The target is a DUF3006 family protein from Planococcaceae.

Target sequence: MRDTMTKYTIDRMEDGYYVLLDREDEEQEWLLPVTAVIGDVEEGDIVSVTVCETEENRTYELTRHEEERKAQEDYVRQLLEKLQKKNKKDV

Starting nanobody, numbered sequentially along the chain: QVQLQESGGGLVQAGGSLRLSCVASGRIPGTSLMVWFRQAPGKERKFVAAIYGRREYYAESVKGRFTISRDNAKNTVHLQMNSLKPEDTAVYYCHSVSPLKGSEYWGKGTQVTVSS

A model of the two together, with the target as the first chain:
Amino acid sequence: MRDTMTKYTIDRMEDGYYVLLDREDEEQEWLLPVTAVIGDVEEGDIVSVTVCETEENRTYELTRHEEERKAQEDYVRQLLEKLQKKNKKDV
Amino acid sequence: QVQLQESGGGLVQAGGSLRLSCVASGRIPGTSLMVWFRQAPGKERKFVAAIYGRREYYAESVKGRFTISRDNAKNTVHLQMNSLKPEDTAVYYCHSVSPLKGSEYWGKGTQVTVSS
Repeated sequence: MRDTMTKYTIDRMEDGYYVLLDREDEEQEWLLPVTAVIGDVEEGDIVSVTVCETEENRTYELTRHEEERKAQEDYVRQLLEKLQKKNKKDV
Repeated sequence: QVQLQESGGGLVQAGGSLRLSCVASGRIPGTSLMVWFRQAPGKERKFVAAIYGRREYYAESVKGRFTISRDNAKNTVHLQMNSLKPEDTAVYYCHSVSPLKGSEYWGKGTQVTVSS
């Protein structure tokens, strides 16, 4: 059975909410109240979300995907090196 | 479709300061790579500064004089330029790169002219 869990990037914290962006469609925002979030996360983290409902409470357990975050940081570092090398190269 | 618009350019005397802004017309993720480039007449476009998340990067020629910053809530990137020199005269371009999709967007540029 194929894993289809959607992953999100924590884009920012605004007005008491985390704003999560769907990594497959970054125009799709998901606002999670900070007080309902379980997990030690920060802006830039790549996470999956488990929705936990008990009685009338809803909480969100955020799981960090550190390997994927590191791979993205490495890719950005490579892009920056390429962009900076253009300063040294003539036409 | 995202469009980038720079503002804040103009004529300033050497030693002066300018603050450039780049506003996006559509949502750009806060984790996108945002870059300032500049192009002097007759020269190639050159890297100036970049911001990714909370990390800032600068060309050696501008370190200590320029500061890049980002306001994700306002979908805006700034370049504070202090201690300006005639060599900083150029059209300054805002550039966005999505690390996830590889999408790239360019602004139309804003002219900065530093007179001695």

Every structure and every change in binding described here is a computed prediction rather than a measurement.

## Variant 1: P29W

The starting nanobody serves as the reference. Its Pro29, in CDR1, rests against the target's Leu21 and Glu26. With P29W in place, the target is predicted to be engaged about as well as by the reference.

Tryptophan also reaches the target's Asp11 and Glu27 and hydrogen-bonds to the Glu26 backbone. However, binder Pro99 leaves the target's Tyr75 and Val76, which may offset the gain. The reference stays.

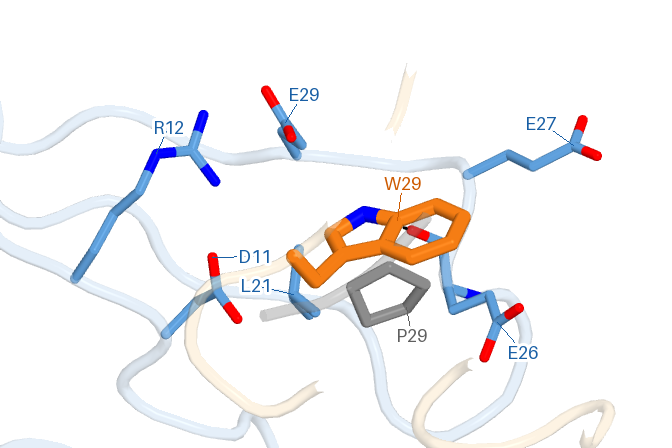
P29W near the target's Asp11, Leu21, Glu26 and Glu27, with the old side chain gray, the new one orange and target residues blue. Only one of the repeated predictions is pictured each time, with dashes for its possible hydrogen bonds; the text goes by what most predictions agree on, which may be fewer bonds.

## Variant 2: G30R

Gly30 in CDR1 makes a backbone hydrogen bond to the target's Asp11. The G30R variant's predicted affinity is maintained.

The bond survives, and arginine lies against the target's Arg12 and Glu43. Having both a positive and a negative neighbor may leave it little net benefit. The change is not kept.

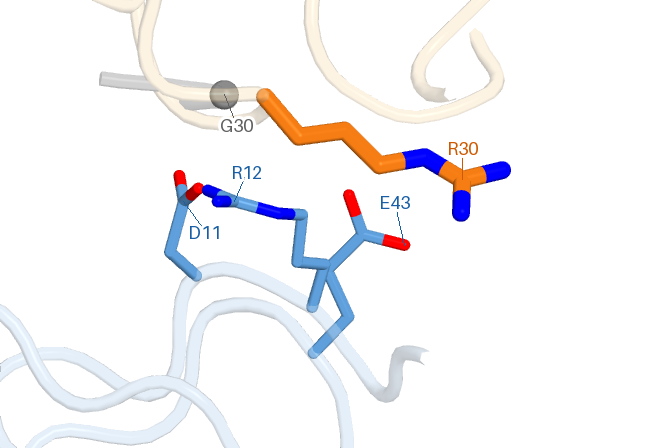
G30R with the target's Asp11, Arg12 and Glu43.

## Variant 3: R27Q, Y52R, V97L

Binder Arg27 sits near the like-charged target Arg12, Tyr52 in CDR2 lies against the target's Glu73 and Val76, and Val97 grazes its Leu79. If these changes are applied, binding is expected to go down.

Gln27 removes the charge repulsion and Leu97 meets Leu79 more fully, but Arg52 retains only Val76, and binder Arg54 loses its salt bridge to the target's Glu42. Losing the aromatic ring against the target helix is a plausible cost, though it is not isolated here. The reference stays.

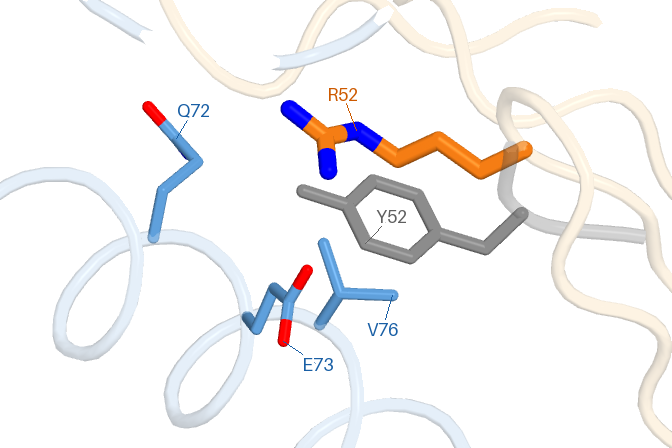
Y52R with the target's Gln72, Glu73 and Val76.

## Variant 4: R55G

Arg55 in CDR2 forms a salt bridge with the target's Glu73 while sitting near its Arg69. R55G, compared with the reference, is predicted to preserve affinity.

Glycine makes no lasting contact. Attraction and repulsion disappear together, so they may have roughly cancelled. Arg55 is retained.

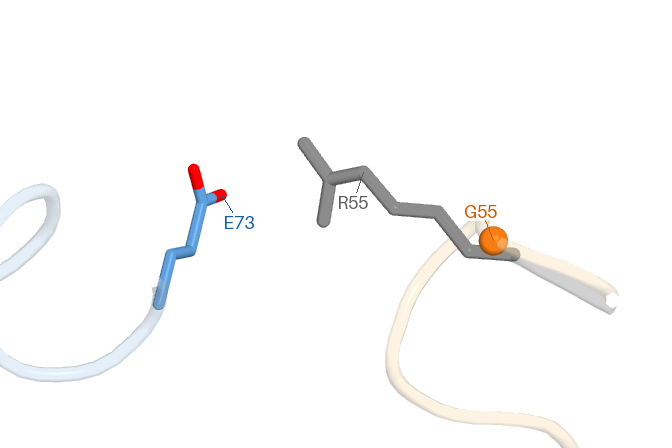
R55G with the target's Glu73.

## Variant 5: A59S

Ala59 in CDR2 has no stable contact with the target. For A59S, predicted binding persists essentially unchanged.

Serine makes none either, so its hydroxyl apparently finds no partner on the target. The change is set aside.

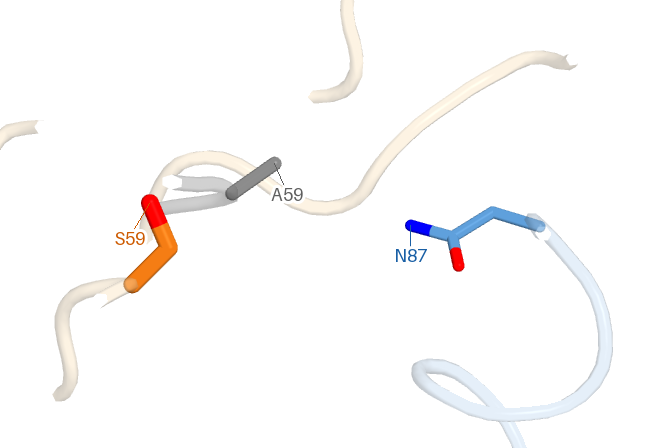
A59S with the target's Asn87.

## Variant 6: P99M

Pro99 in CDR3 sits against the target's Tyr75 and Val76. The P99M form is predicted to perform on a par with the reference.

Methionine covers the same residues, suggesting that a flexible nonpolar chain can stand in for the ring. Elsewhere, binder Tyr57 gains the target's Val76 while binder Phe37 loses its Leu83. Proline stays.

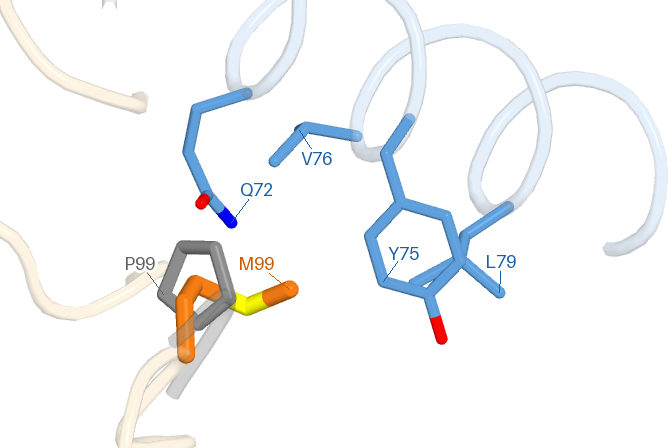
P99M with the target's Gln72, Tyr75, Val76 and Leu79.

## Variant 7: Y52L, P99A

Binder Tyr52 and Pro99 both touch the target's Val76, with Tyr52 also meeting Glu73 and Pro99 meeting Tyr75. With Y52L and P99A in place, predicted engagement is far worse than for the reference.

The complex cannot be modelled reliably, so the new contacts are unknown. Shrinking two side chains around Val76 may remove too much nonpolar surface. Neither change is kept.

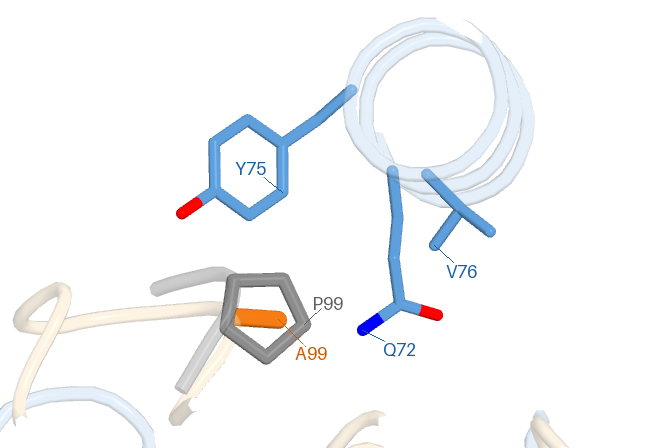
P99A with the target's Gln72, Tyr75 and Val76.

## Variant 8: P29Y

Binder Pro29, against the target's Leu21 and Glu26, now becomes tyrosine. The variant's computed affinity holds steady.

Tyrosine adds contact with the target's Asp11, and binder Arg27 gains a salt bridge to its Glu29. As with tryptophan, a larger ring fits without clear benefit, so the reference stays.

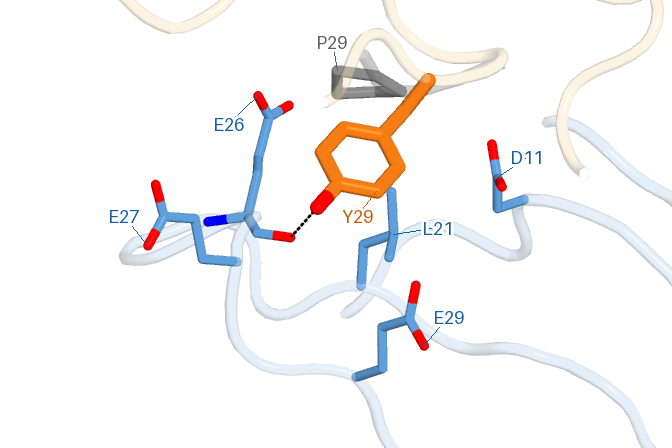
P29Y with the target's Asp11, Leu21, Glu26, Glu27 and Glu29.

## Variant 9: T31A, V97A, L100V

Thr31 in CDR1 touches the target's Thr9. In CDR3, Val97 brushes the target's Leu79, and Leu100 lies along its Arg23 and Glu26. If all three are shortened, binding is predicted to fall.

No dependable binding arrangement emerges. Several small losses of contact could add up, but that remains a guess. All three changes are dropped.

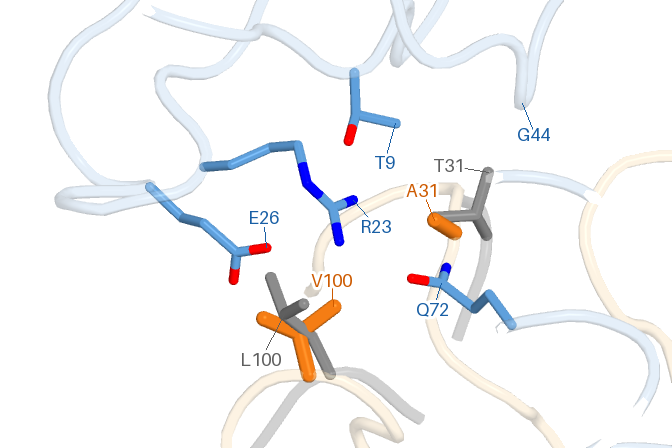
T31A and L100V with the target's Thr9, Arg23, Glu26, Gly44 and Gln72.

## Variant 10: R27K, R55Y

Binder Arg27 is near the target's Arg12, while binder Arg55 pairs with its Glu73 and neighbors its Arg69. R27K with R55Y is predicted to leave affinity about where it is.

Lys27 forms a salt bridge with the target's Glu29 but remains close to Arg12. Tyr55 lies against Glu73 and hydrogen-bonds to it. These look like roughly even trades, and the reference stays.

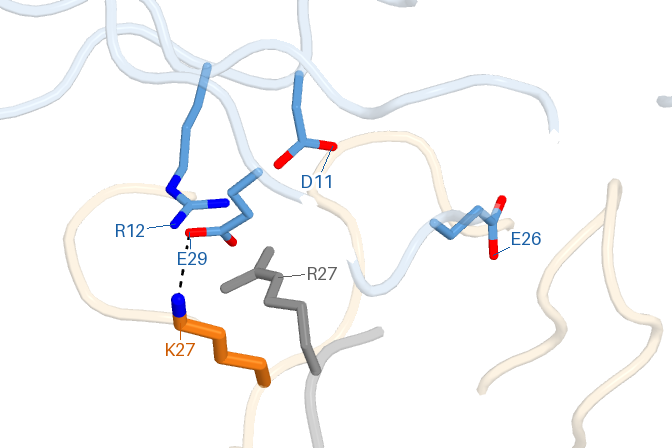
R27K with the target's Asp11, Arg12, Glu26 and Glu29.

## Variant 11: G30S, T31Q

Binder Gly30 holds the target's Asp11 through its backbone, and Thr31 touches the target's Thr9. For G30S with T31Q, predicted binding improves greatly relative to the reference.

Ser30 keeps the backbone bond and adds a side-chain hydrogen bond to Asp11. Gln31 contacts the target's Thr9, Asp11 and Gly44, bonding to Asp11 through its own backbone and to the Asp11 backbone through its side chain. Binder Arg27 also pairs with the target's Glu29, and Arg54 switches from Glu42 to Glu43.

A hydroxyl and an amide suit a strand that offers both a carboxylate and backbone groups. This network probably explains the gain, though the two changes cannot be credited separately. The variant becomes the reference.

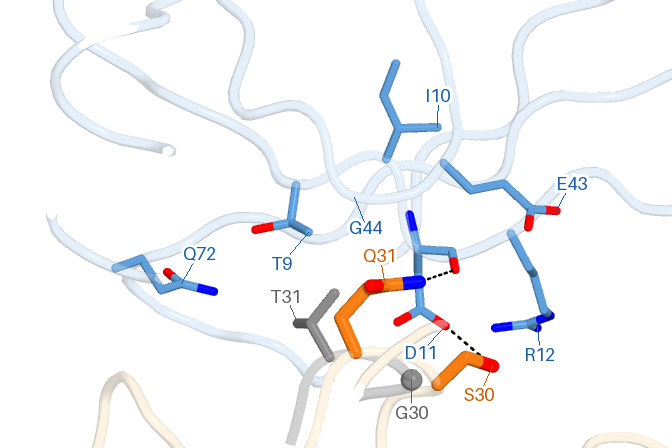
G30S and T31Q with the target's Thr9, Asp11, Arg12, Glu43 and Gly44.

## Variant 12: Q31S, R55S, K101S

Binder Gln31 bonds to the target's Asp11, Arg55 pairs with its Glu73, and Lys101 in CDR3 skims its Glu26. With serine at all three positions, the design is predicted to perform worse than the reference.

Ser31 loses the bonds to Asp11, Ser55 hydrogen-bonds to Glu73, and Ser101 has no stable contact. Since removing Arg55 is tolerated in the starting design, the short reach of Ser31 is a likelier cause. The reference stays.

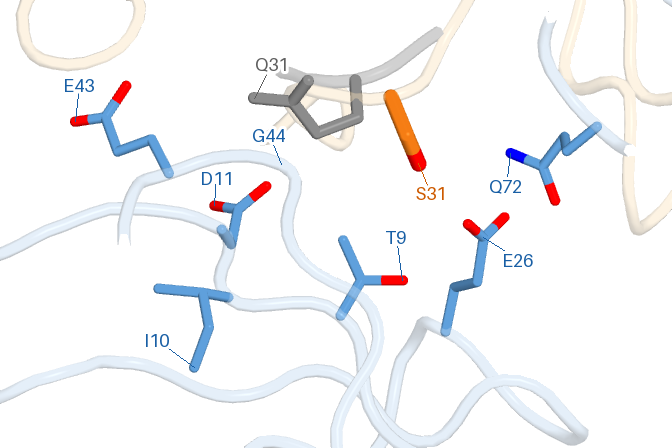
Q31S with the target's Thr9, Asp11, Glu26, Gly44 and Gln72.

## Variant 13: K101T

Binder Lys101, only lightly in contact with the target's Glu26, now changes alone. With K101T in place, the target is predicted to be engaged better than by the reference.

Threonine makes no persistent contact, so the contacts do not explain the gain. An effect on the shape of CDR3 is possible. This variant becomes the reference.

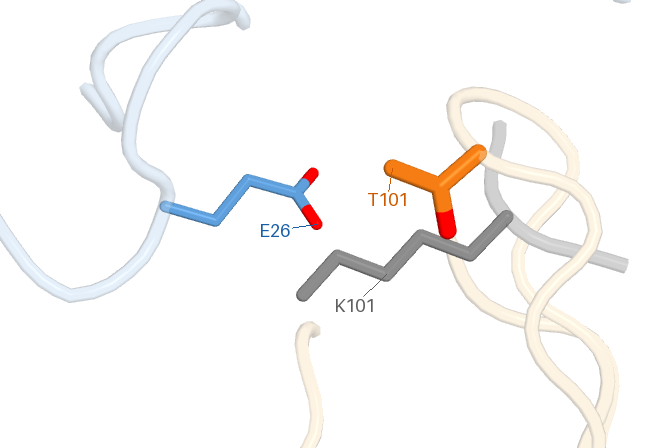
K101T with the target's Glu26.

## Variant 14: P29G, Y57L, P99W

In the reference, binder Pro29 meets the target's Leu21, Tyr57 its Leu80, and Pro99 its Gln72, Tyr75 and Val76. This variant's predicted affinity decreases sharply.

Gly29 hardly reaches Leu21, Leu57 touches Leu80 and Gln84, and Trp99 loses Tyr75. Binder Gln31 loses its backbone bond to the target's Asp11, and Tyr52 its hydrogen bond to Glu73. Removing two prolines may loosen the loops, and tryptophan may fit poorly, but the causes cannot be separated. None of the changes is kept.

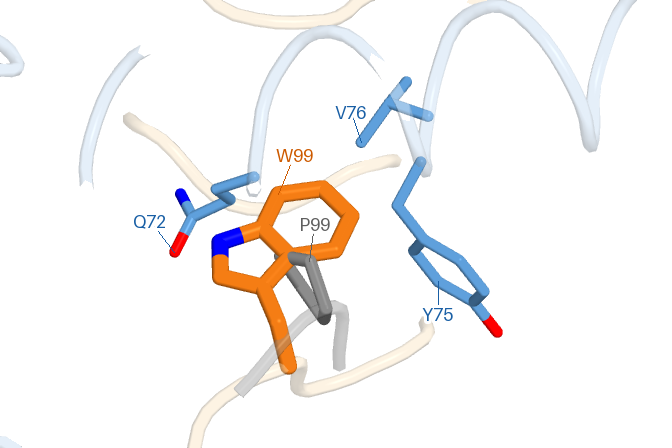
P99W with the target's Gln72, Tyr75 and Val76.

## Variant 15: S32N, L100N, G102K

Binder Ser32 and Gly102 make no stable target contact, while Leu100 lies against the target's Arg23 and Glu26. If these three changes are applied, binding is expected to go up.

Asn100 hydrogen-bonds to both charged residues and to the Arg23 backbone. An amide can donate and accept hydrogen bonds, which plausibly suits this site better than leucine does. Lys102 settles against the target's Tyr75 as binder Pro99 leaves it, and Asn32 remains out of contact. Their separate contributions are unknown, and all three enter the new reference.

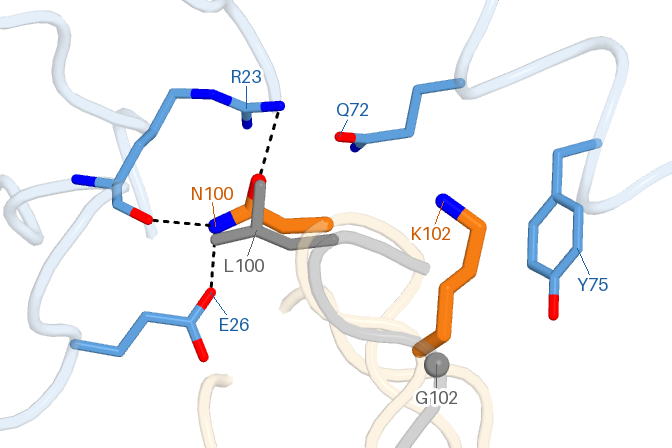
L100N and G102K with the target's Arg23, Glu26, Gln72 and Tyr75.

## Variant 16: S30R, L33M, N100D

Binder Ser30 bonds to the target's Asp11, Leu33 rests on its Leu79 and Leu80, and Asn100 links its Arg23 and Glu26. Together, these changes are predicted to reduce affinity greatly.

Met33 keeps both leucine contacts. Arg30 loses the side-chain bond to Asp11 and pairs with the target's Glu43, which binder Arg54 gives up. Asp100 gains a salt bridge to Arg23 and hydrogen bonds to the target's Thr9 and Gln72, but brings negative charge close to Glu26. That repulsion and the missing serine hydroxyl may outweigh the new contacts. The reference stays.

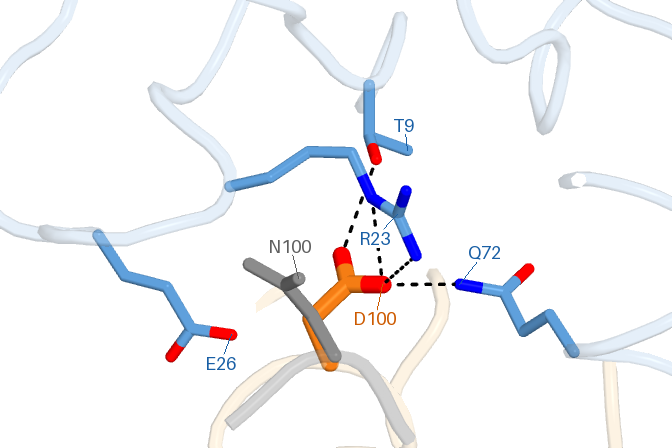
N100D with the target's Thr9, Arg23, Glu26 and Gln72.

## Variant 17: R27N, Q31K

Binder Arg27 remains near the target's Arg12, and Gln31 engages its Thr9, Asp11 and Gly44. For R27N with Q31K, predicted binding deteriorates markedly.

Asn27 escapes the repulsion but only brushes the target's Glu29. Lys31 keeps just the backbone bond to Asp11 and forms no salt bridge with it. Positive charge seems a poor substitute for the glutamine's fit, although R27N may contribute. Neither change is kept.

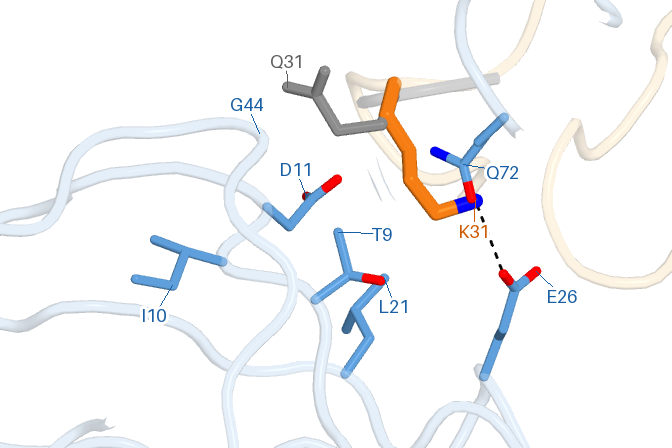
Q31K with the target's Thr9, Asp11, Gly44 and Gln72.

## The resulting design

The best design is variant 15, which carries G30S, T31Q, S32N, L100N, K101T and G102K. Its interface is modelled with confidence, and it is predicted to bind far better than the starting nanobody.

Final sequence: QVQLQESGGGLVQAGGSLRLSCVASGRIPSQNLMVWFRQAPGKERKFVAAIYGRREYYAESVKGRFTISRDNAKNTVHLQMNSLKPEDTAVYYCHSVSPNTKSEYWGKGTQVTVSS

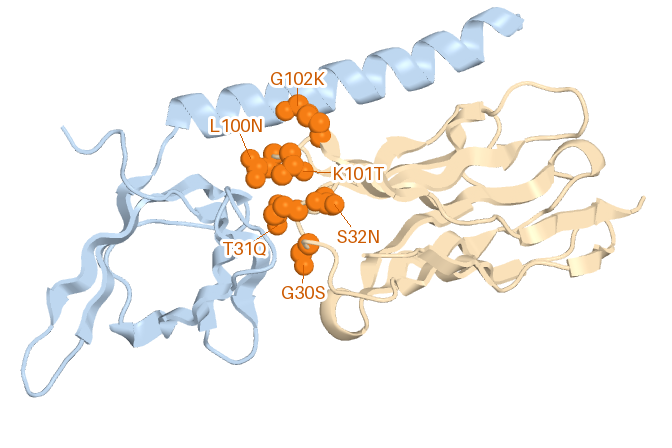
The final complex, with the target pale blue, the binder pale orange and side chains that differ from the start as orange spheres.

## What the target wants from a binder

The predictions favor neutral hydrogen-bonding side chains at two charged sites: binder Ser30 and Gln31 at the target's Asp11, and binder Asn100 between its Arg23 and Glu26. They also favor threonine over lysine at binder position 101, for reasons that remain unclear.

Along the target's helical surface, the favored design keeps nonpolar and aromatic contacts. Binder Tyr52 covers Glu73 and Val76, Leu33 and Tyr57 meet Leu80, and framework Phe37 and Phe47 meet Leu83, while Lys102 lies against Tyr75. Binder Lys46, Arg54 and Arg55 form salt bridges with the target's Asp90, Glu43 and Glu73, respectively, although Arg55 appears replaceable.

Extra bulk at binder position 29 brings no predicted gain. The predictions argue against replacing Tyr52 or Gln31, shrinking several contacting side chains at once, or placing an acid beside the target's Glu26, though each warning comes from combined changes. Overall, they favor side chains with the reach and hydrogen-bonding groups to fit a site over those that merely oppose one nearby charge.